# Nanobody variants against a dinitrogenase iron-molybdenum cofactor biosynthesis domain

The target is a dinitrogenase iron-molybdenum cofactor biosynthesis domain-containing protein from Chlorobiaceae.

Target sequence: MKIIIPLDEYSGPGSQVCDHFGSAPFFATVDMVSGEVSIIDNQNAHHDHGQCTPADSLADMGASAIVVKGIGPRAAAKMQSLGMDAYMAGSARTLADVIEQFGSGILNKLDVQQTCQGHGCG

Starting nanobody, numbered sequentially along the chain: EVQLVESGGGLVQPGRSLTLSCAASGFAVSTSAMGWYRQAPGKQRELVAAIVRELINIADSVKGRFTISRDNAKNSIYLQMNSLRPEDTALYYCARLDLRGKGLEHVWGQGTQVTVSS

Modelled complex:
């Protein structure tokens, strides 16, 4: 299982989770089975002033989950349609926090279906 | 040297209680993601309970019967197992999950056997 974490910077396990996943300067991909961590530098990936939708680019990395500080319902539904569940970072602030808490089953999956189950969507 | 040593396993009757202990050395449990896992014969190892700082997760299969705790002064974690059932029979492992260098570092103990039988 691979997960993706948007980062403000890469400075090791203490790297801060980015508030805005779509324009994050870095992403970490973590294989939760093998333990391999790979860093993607998003600062240089769009030298041509990229027009890629971040969600589509993230899905191409083969991840099944993304961990974010915040995400709107439409963005979360888009991620799910691409085979990625969104998890809320909660109290996790760093890459290490996310890995530890995700691996320990602590982080909550965002339930996008609940917002449209016959109650007013808001 | 990083080590985890489990103890407290044994043979117990159904409905009884047992406490497992895990003593850690070479690192602080207070700053680590720690957990208890179990593996029954012919089955995959599964998470039973985890503790990360003040956050706790207990697996649904044992919720209400098992609890996890940590003693930072003794650098140890514990698994309190109440109302034991035959299906709780397994080899129980203490583990640390931590990120180091280029990948995750898993540290496992050797395990302690719990057998629930009449």
């Amino acid at each position: 299982m691979k997960i993706i974490i948007p980062l403000d910077e890469y400075s090791g396990p203490g790297s801060q989770v980015c508030d805005h996943f779509g324009s994050a300067p870095f992403f970490a991909t973590v294989d939760m089975v093998s333990g391999e961590v790979s860093i993607i530098d998003n600062q240089n990936a769009h030298h041509d002033h990229g027009q890629c939708t971040p969600a589509d680019s993230l899905a191409d990395m083969g991840a099944s989950a993304i961990v974010v500080k915040g995400i709107g319902p439409r963005a979360a539904a888009k991620m799910q349609s691409l085979g990625m569940d969104a998890y809320m970072a909660g109290s996790a602030r760093t890459l290490a926090d996310v890995i530890e808490q995700f691996g320990s089953g602590i982080l909550n999956k965002l339930d996008v279906q609940q917002t449209c189950q016959g109650h007013g969507c808001g | 040297e990083v080590q985890l040593v489990e103890s407290g396993g044994g043979l117990v009757q159904p409905g009884r209680s047992l406490t497992l202990s895990c003593a850690a050395s070479g690192f602080a449990v207070s700053t680590s993601a720690m957990g208890w896992y179990r593996q029954a014969p012919g089955k995959q190892r599964e998470l039973v309970a985890a503790i990360v700082r003040e956050l706790i997760n207990i697996a649904d299969s044992v919720k209400g019967r098992f609890t996890i705790s940590r003693d930072n002064a003794k650098n140890s974690i514990y698994l309190q197992m109440n109302s034991l059932r035959p299906e709780d029979t397994a080899l129980y492992y203490c583990a640390r999950l931590d990120l180091r260098g280029k990948g995750l570092e898993h540290v496992w103990g050797q395990g302690t056997q719990v057998t629930v039988s009449s």

All structures and binding effects described here are computed rather than measured.

## 1. Variant L55S

L55S, in the binder's CDR2, scores far below the starting design, which remains the baseline. Leucine rests against target Q101 and I106. Serine may lose that packing, although the variant has no reliable pose to confirm this.

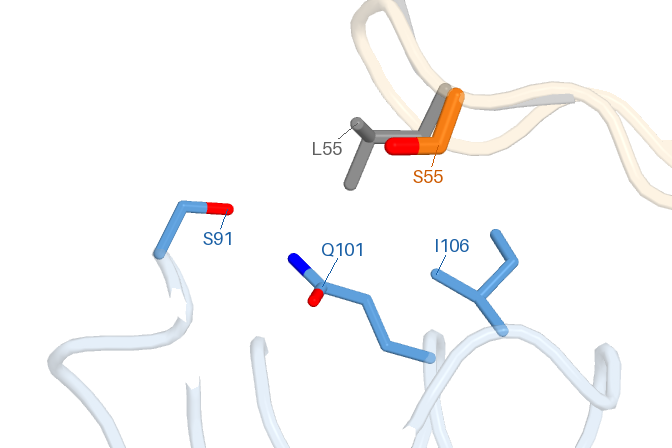
L55S overlaid on the baseline pose, with the old side chain gray, the new one orange and target S91, Q101 and I106 blue. Throughout, dashed lines are the polar contacts of just the one model drawn; the text goes by what most predictions agree on, which may be fewer bonds.

## 2. Variant L104V

L104V, in CDR3, is predicted to improve binding. Valine gives up leucine's contact with target M32 but keeps the packing on G35 and I99 and the backbone hydrogen bond with G35. Elsewhere, binder N57 gains contact with target I106, and binder L97 with target I99, suggesting that the shorter side chain lets the interface settle more closely. This variant becomes the baseline.

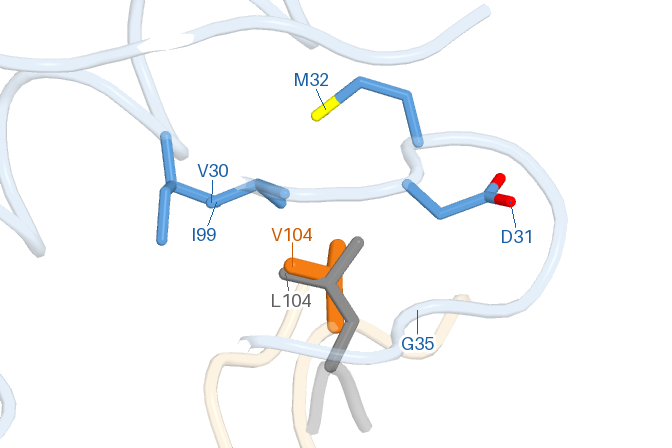
L104V beside target V30, M32, G35 and I99.

## 3. Variant V52S, N57Y, K102Y

With V52S, N57Y and K102Y, predicted binding is much weaker. In the baseline, binder V52 lies against target I106, binder N57 hydrogen-bonds to the backbone of target S104 and G105, and binder K102 makes little contact. No dependable pose emerges. Disturbed CDR2 packing or hydrogen bonding could be responsible, but the mutations cannot be separated.

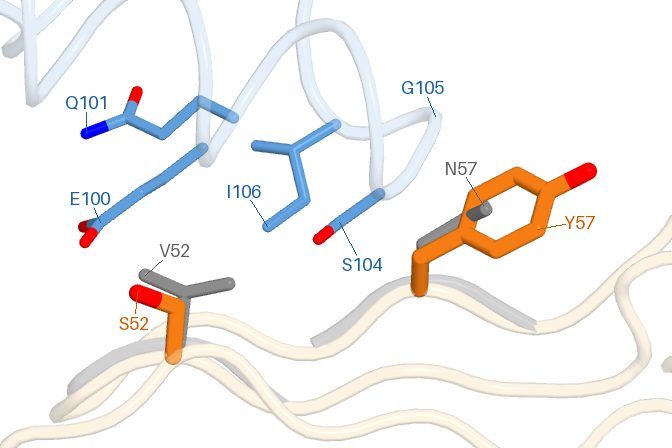
N57Y and V52S on the baseline pose, near target S104, G105 and I106.

## 4. Variant V52I, L99Q, G103D

V52I, L99Q and G103D together score far below the baseline, and the binder's placement is uncertain. Glutamine puts a polar amide where leucine meets the nonpolar target residues P13, A96 and I99, a plausible mismatch. Isoleucine also adds bulk beside target I106, while aspartate replaces a flexible glycine that only grazes the target.

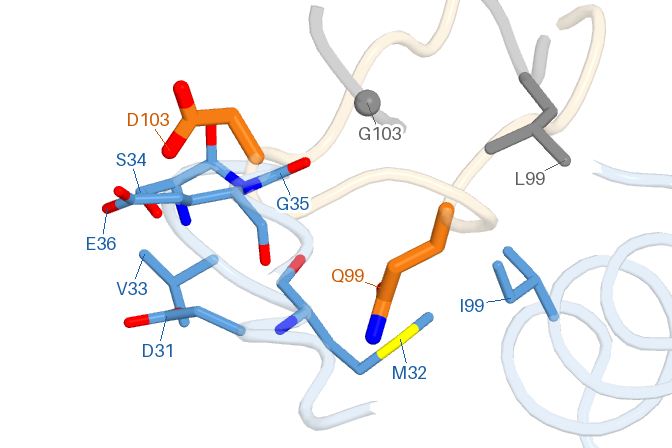
L99Q and G103D on the baseline pose, near target S34, G35, E36 and I99.

## 5. Variant L55D, L97N, H106Y

L55D, L97N and H106Y are predicted to impair binding severely. Two packing leucines become polar at once: binder L55 touches target Q101 and I106, and binder L97 touches target I99, E100 and G103. Binder H106 has no stable partner. Lost packing may matter, but without a trustworthy pose the cause is unresolved.

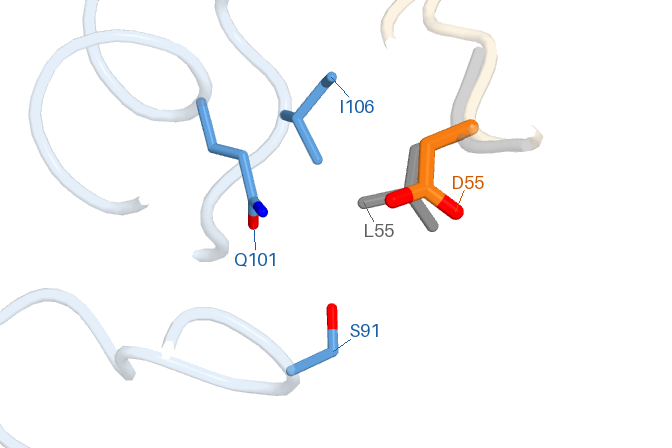
L55D on the baseline pose, near target S91, Q101 and I106.

## 6. Variant L97V, K102L, G103R

L97V, K102L and G103R leave predicted binding about unchanged. Binder L102 packs against target Y10, V37 and I39 and forms a backbone hydrogen bond with V37, while binder R103 bonds to the backbone of target S34. The shorter binder V97, however, loses leucine's packing and only brushes target E100. Gains and losses may cancel, and these mutations are not carried forward.

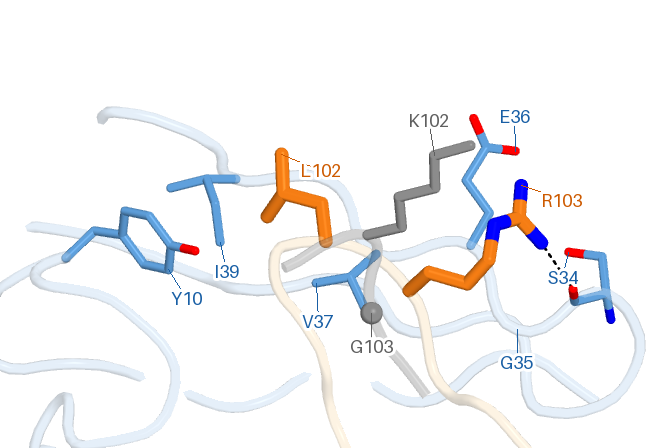
K102L and G103R near target Y10, S34, V37 and I39, with the baseline overlaid on the new pose.

## 7. Variant A50V

A50V makes the modelled interaction much weaker. Alanine in CDR2 sits against target S104, whereas valine meets target V33 in a different binding pose. The original site probably lacks room for a branched side chain.

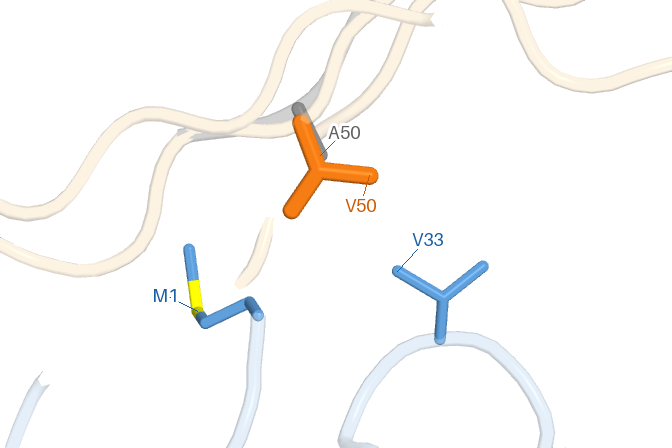
A50V near target M1 and V33, with the baseline overlaid on the new pose.

## 8. Variant L55I, L97I, K102R

The variant with L55I, L97I and K102R is expected to be a much weaker binder, and it cannot be placed reliably. Hydrophobicity and charge are conserved, but isoleucine branches closer to the backbone than leucine. That shape may fit poorly against target Q101 and I106, or against the target helix around E100.

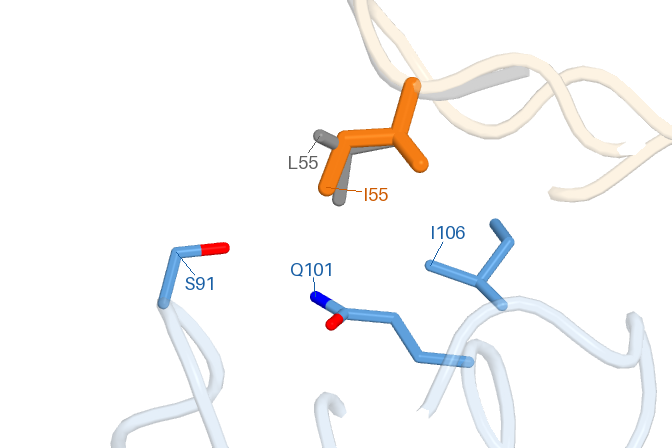
L55I on the baseline pose, near target S91, Q101 and I106.

## 9. Variant A50L, L97Y, K102S

A50L, L97Y and K102S score far below the baseline, with no settled pose. Leucine adds bulk beside target S104, and tyrosine adds a ring beside target I99, E100 and G103. Serine replaces a scarcely engaged lysine. Crowding would agree with A50V, although this combination does not isolate it.

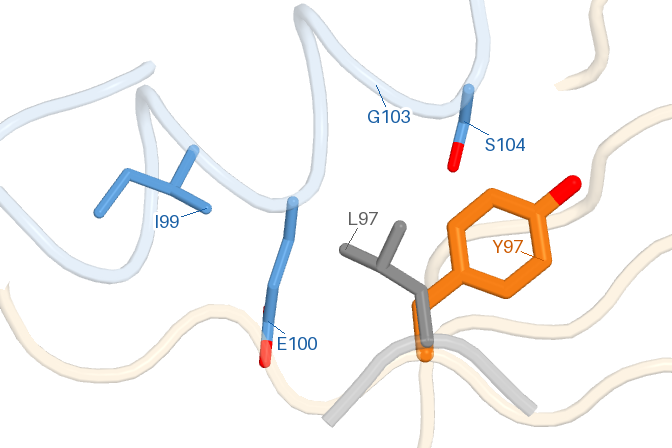
L97Y on the baseline pose, near target I99, E100, G103 and S104.

## 10. Variant L55H, L99H, G103A

Predicted binding is far weaker with L55H, L99H and G103A. Polar rings replace the leucines facing target Q101 and I106 and the target's P13, A96 and I99 patch, while alanine may restrict CDR3 flexibility. Any of these could contribute, and the pose is too uncertain to distinguish them.

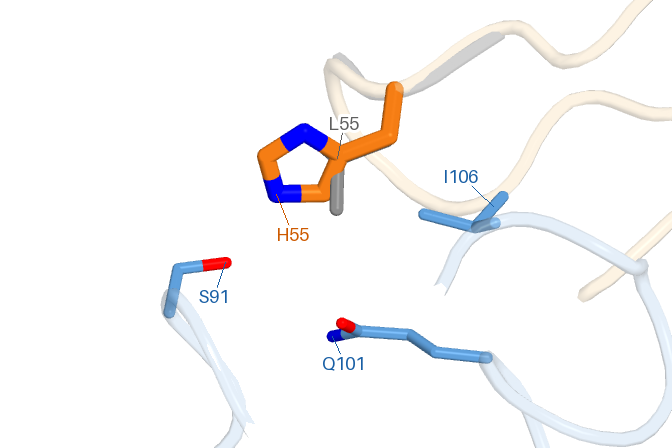
L55H on the baseline pose, near target S91, Q101 and I106.

## 11. Variant L55Y, K102T, V104W

L55Y, K102T and V104W are predicted to impair binding greatly. The binder adopts another pose, in which its Y55 packs against target M1, S64, Y87 and F102 and hydrogen-bonds to D85 and Y87. Binder T102 only skims target S34, and binder W104 loses valine's hold on target G35 and I99. The large rings may be incompatible with the original arrangement.

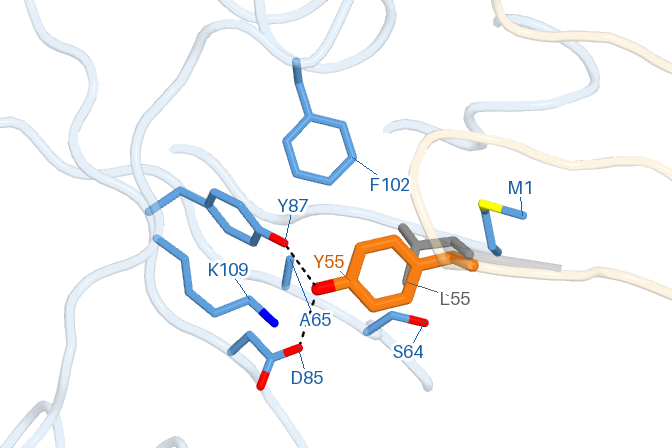
L55Y near target M1, D85, Y87 and F102, with the baseline overlaid on the new pose.

## 12. Variant L99W, G103R, H106Y

With L99W, G103R and H106Y, the modelled interaction gets stronger. Tryptophan keeps leucine's contacts and also reaches target V37 and L95. Binder R103 and Y106 hydrogen-bond to the target backbone at S34 and G103, respectively, from positions that previously made little contact. These gains seem to outweigh the lost packing of binder N57 on target I106 and binder L97 on target I99. All three mutations join L104V in the baseline.

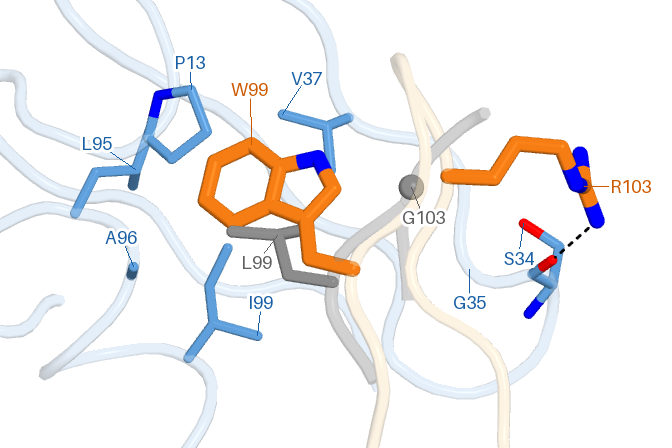
L99W and G103R beside target P13, S34, V37, L95 and I99.

## 13. Variant N57I

N57I scores far below the new baseline and yields no reliable pose. The asparagine hydrogen-bonds to the backbone of target S104 and G105, which an isoleucine side chain cannot do. This single mutation suggests that the amide helps anchor CDR2.

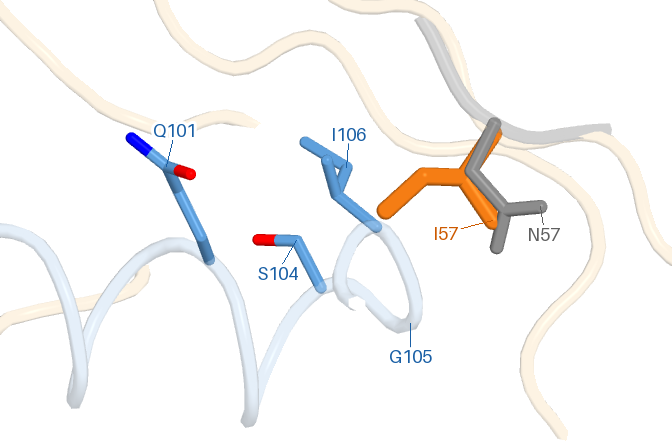
N57I on the baseline pose, near target S104, G105 and I106.

## 14. Variant V52W, R53L, K102H

V52W, R53L and K102H give much weaker predicted binding and an uncertain placement. Tryptophan may be too large for valine's site against target I106. The other mutations could also contribute: binder R53 has no persistent contact in this baseline, but binder K102 pairs with target V37 through its backbone.

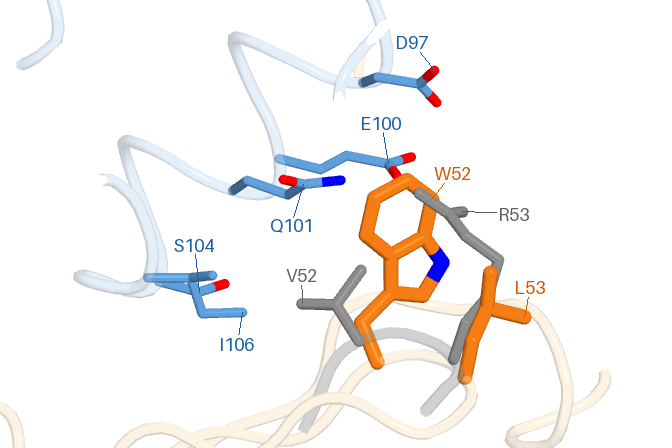
V52W and R53L on the baseline pose, near target D97, Q101 and I106.

## 15. Variant R53N, L55S, L97Y

The modelled interaction gets far weaker with R53N, L55S and L97Y, and no clear pose results. L55S, already unfavorable alone, removes the leucine facing target Q101 and I106. Tyrosine may also crowd target E100 and G103, while the effect of replacing the unengaged arginine is unknown.

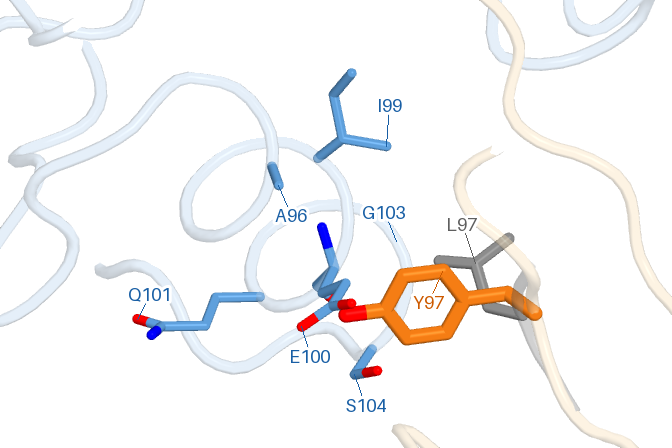
L97Y on the baseline pose, near target I99, E100 and G103.

## 16. Variant R53K, L55D, W99L

R53K, L55D and W99L score above the baseline. Binder K53 forms a salt bridge with target D97, which arginine makes in the starting design but not in the baseline. Binder D55 keeps contact with target I106 but not Q101, and the restored binder L99 covers target P13, L95, A96 and I99 while releasing V37. Binder K102 gains packing on target Y10 and V37, although binder D98 now lies near the like-charged target E100.

Leucine at binder position 55 is thus dispensable in this context, though no single mutation can be credited. The variant becomes the baseline.

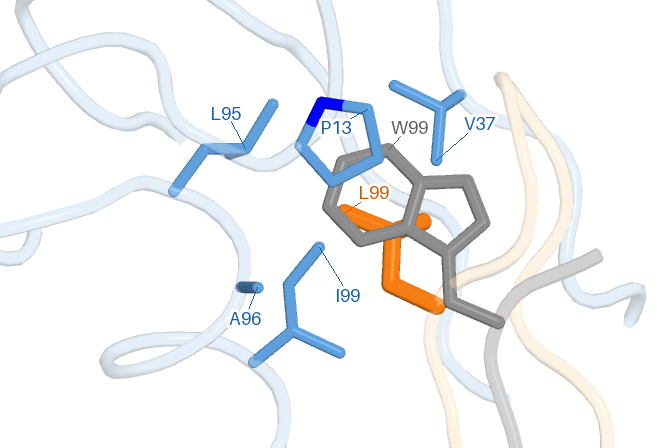
W99L beside target P13, V37, L95, A96 and I99.

## 17. Variant D55N, N57R, R103E

D55N, N57R and R103E are expected to give a much weaker binder, whose pose is unresolved. As with N57I, losing the asparagine's bond to the backbone of target S104 is a plausible cause. Charge also changes at binder D55, beside target I106, and at binder R103, now only lightly in contact.

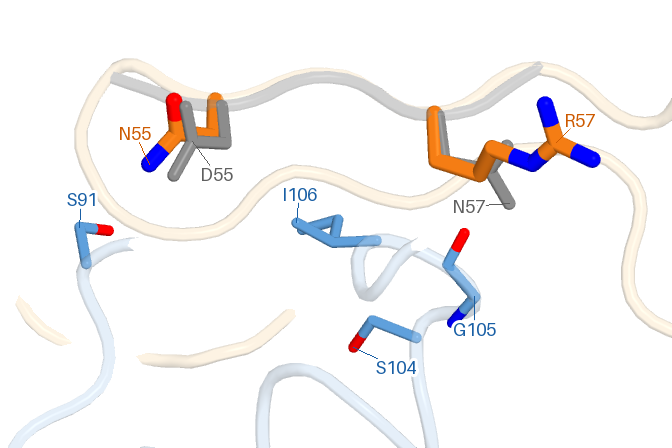
N57R and D55N on the baseline pose, near target S104, G105 and I106.

## 18. Variant L97N, L99K, K102I

L97N, L99K and K102I score far below the baseline, without a dependable pose. Lysine brings charge to the nonpolar target patch around L95 and I99, which is probably costly. The other mutations replace side chains that pack against target E100 and G103, and against target Y10 and V37.

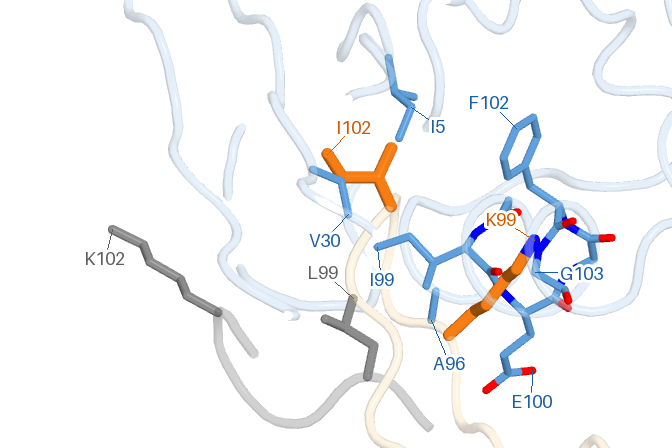
K102I and L99K on the baseline pose, near target V30, A96, I99 and E100.

## 19. Variant A33S, D55N, K102N

Predicted binding is much weaker with A33S, D55N and K102N. Binder S33, in CDR1, adds a hydrogen bond to its packing on target E100, and binder N55 still touches target I106. Binder N102 keeps the backbone bond with target V37 but trades lysine's packing for a hydrogen bond to target Y10. These contacts do not readily explain so large a drop, and the baseline stands.

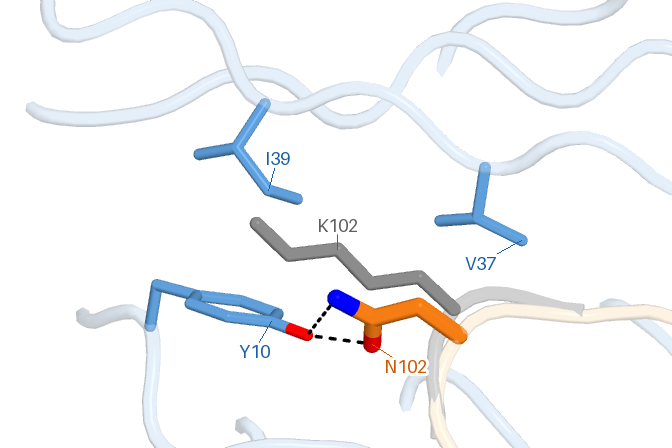
K102N beside target Y10, V37 and I39.

## The final design and what the predictions favor

Variant 16 is the best overall and scores far above the start, with a confidently modelled interface. It carries R53K, L55D, G103R, L104V and H106Y.

Final sequence: EVQLVESGGGLVQPGRSLTLSCAASGFAVSTSAMGWYRQAPGKQRELVAAIVKEDINIADSVKGRFTISRDNAKNSIYLQMNSLRPEDTALYYCARLDLRGKRVEYVWGQGTQVTVSS

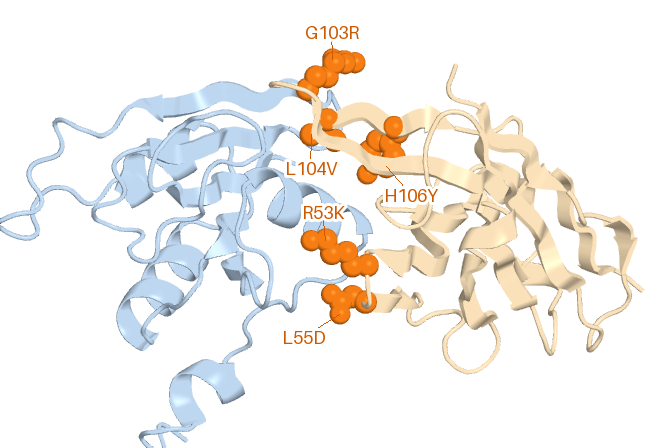
The final complex, with the target pale blue, the binder pale orange and side chains that differ from the start as orange spheres.

The predictions favor a binder that fits closely around the target's L95 to S104 helix and the following loop. In CDR2, this means a small alanine at 50 and an asparagine at 57 that bonds to the target backbone, both supported by single mutations. Combined mutations suggest a compact hydrophobic residue at 52 and a positive charge at 53, facing target D97. Position 55 depends on context: leucine and aspartate both appear in favored designs, whereas serine is strongly disfavored.

In CDR3, the predictions favor leucine at 97, leucine or tryptophan at 99 and valine at 104, with the backbones of 102 and 104 pairing with target V37 and G35. Lysine or leucine at 102 can cover target Y10 and V37. Binder R103 and Y106 are supported only in combination.

The changes to avoid in the binder are added bulk at 50, loss of the amide at 57 and, less certainly, polar residues at 97 or 99 and large rings at 52 or 104. Extra hydrogen bonds alone do not ensure stronger predicted binding.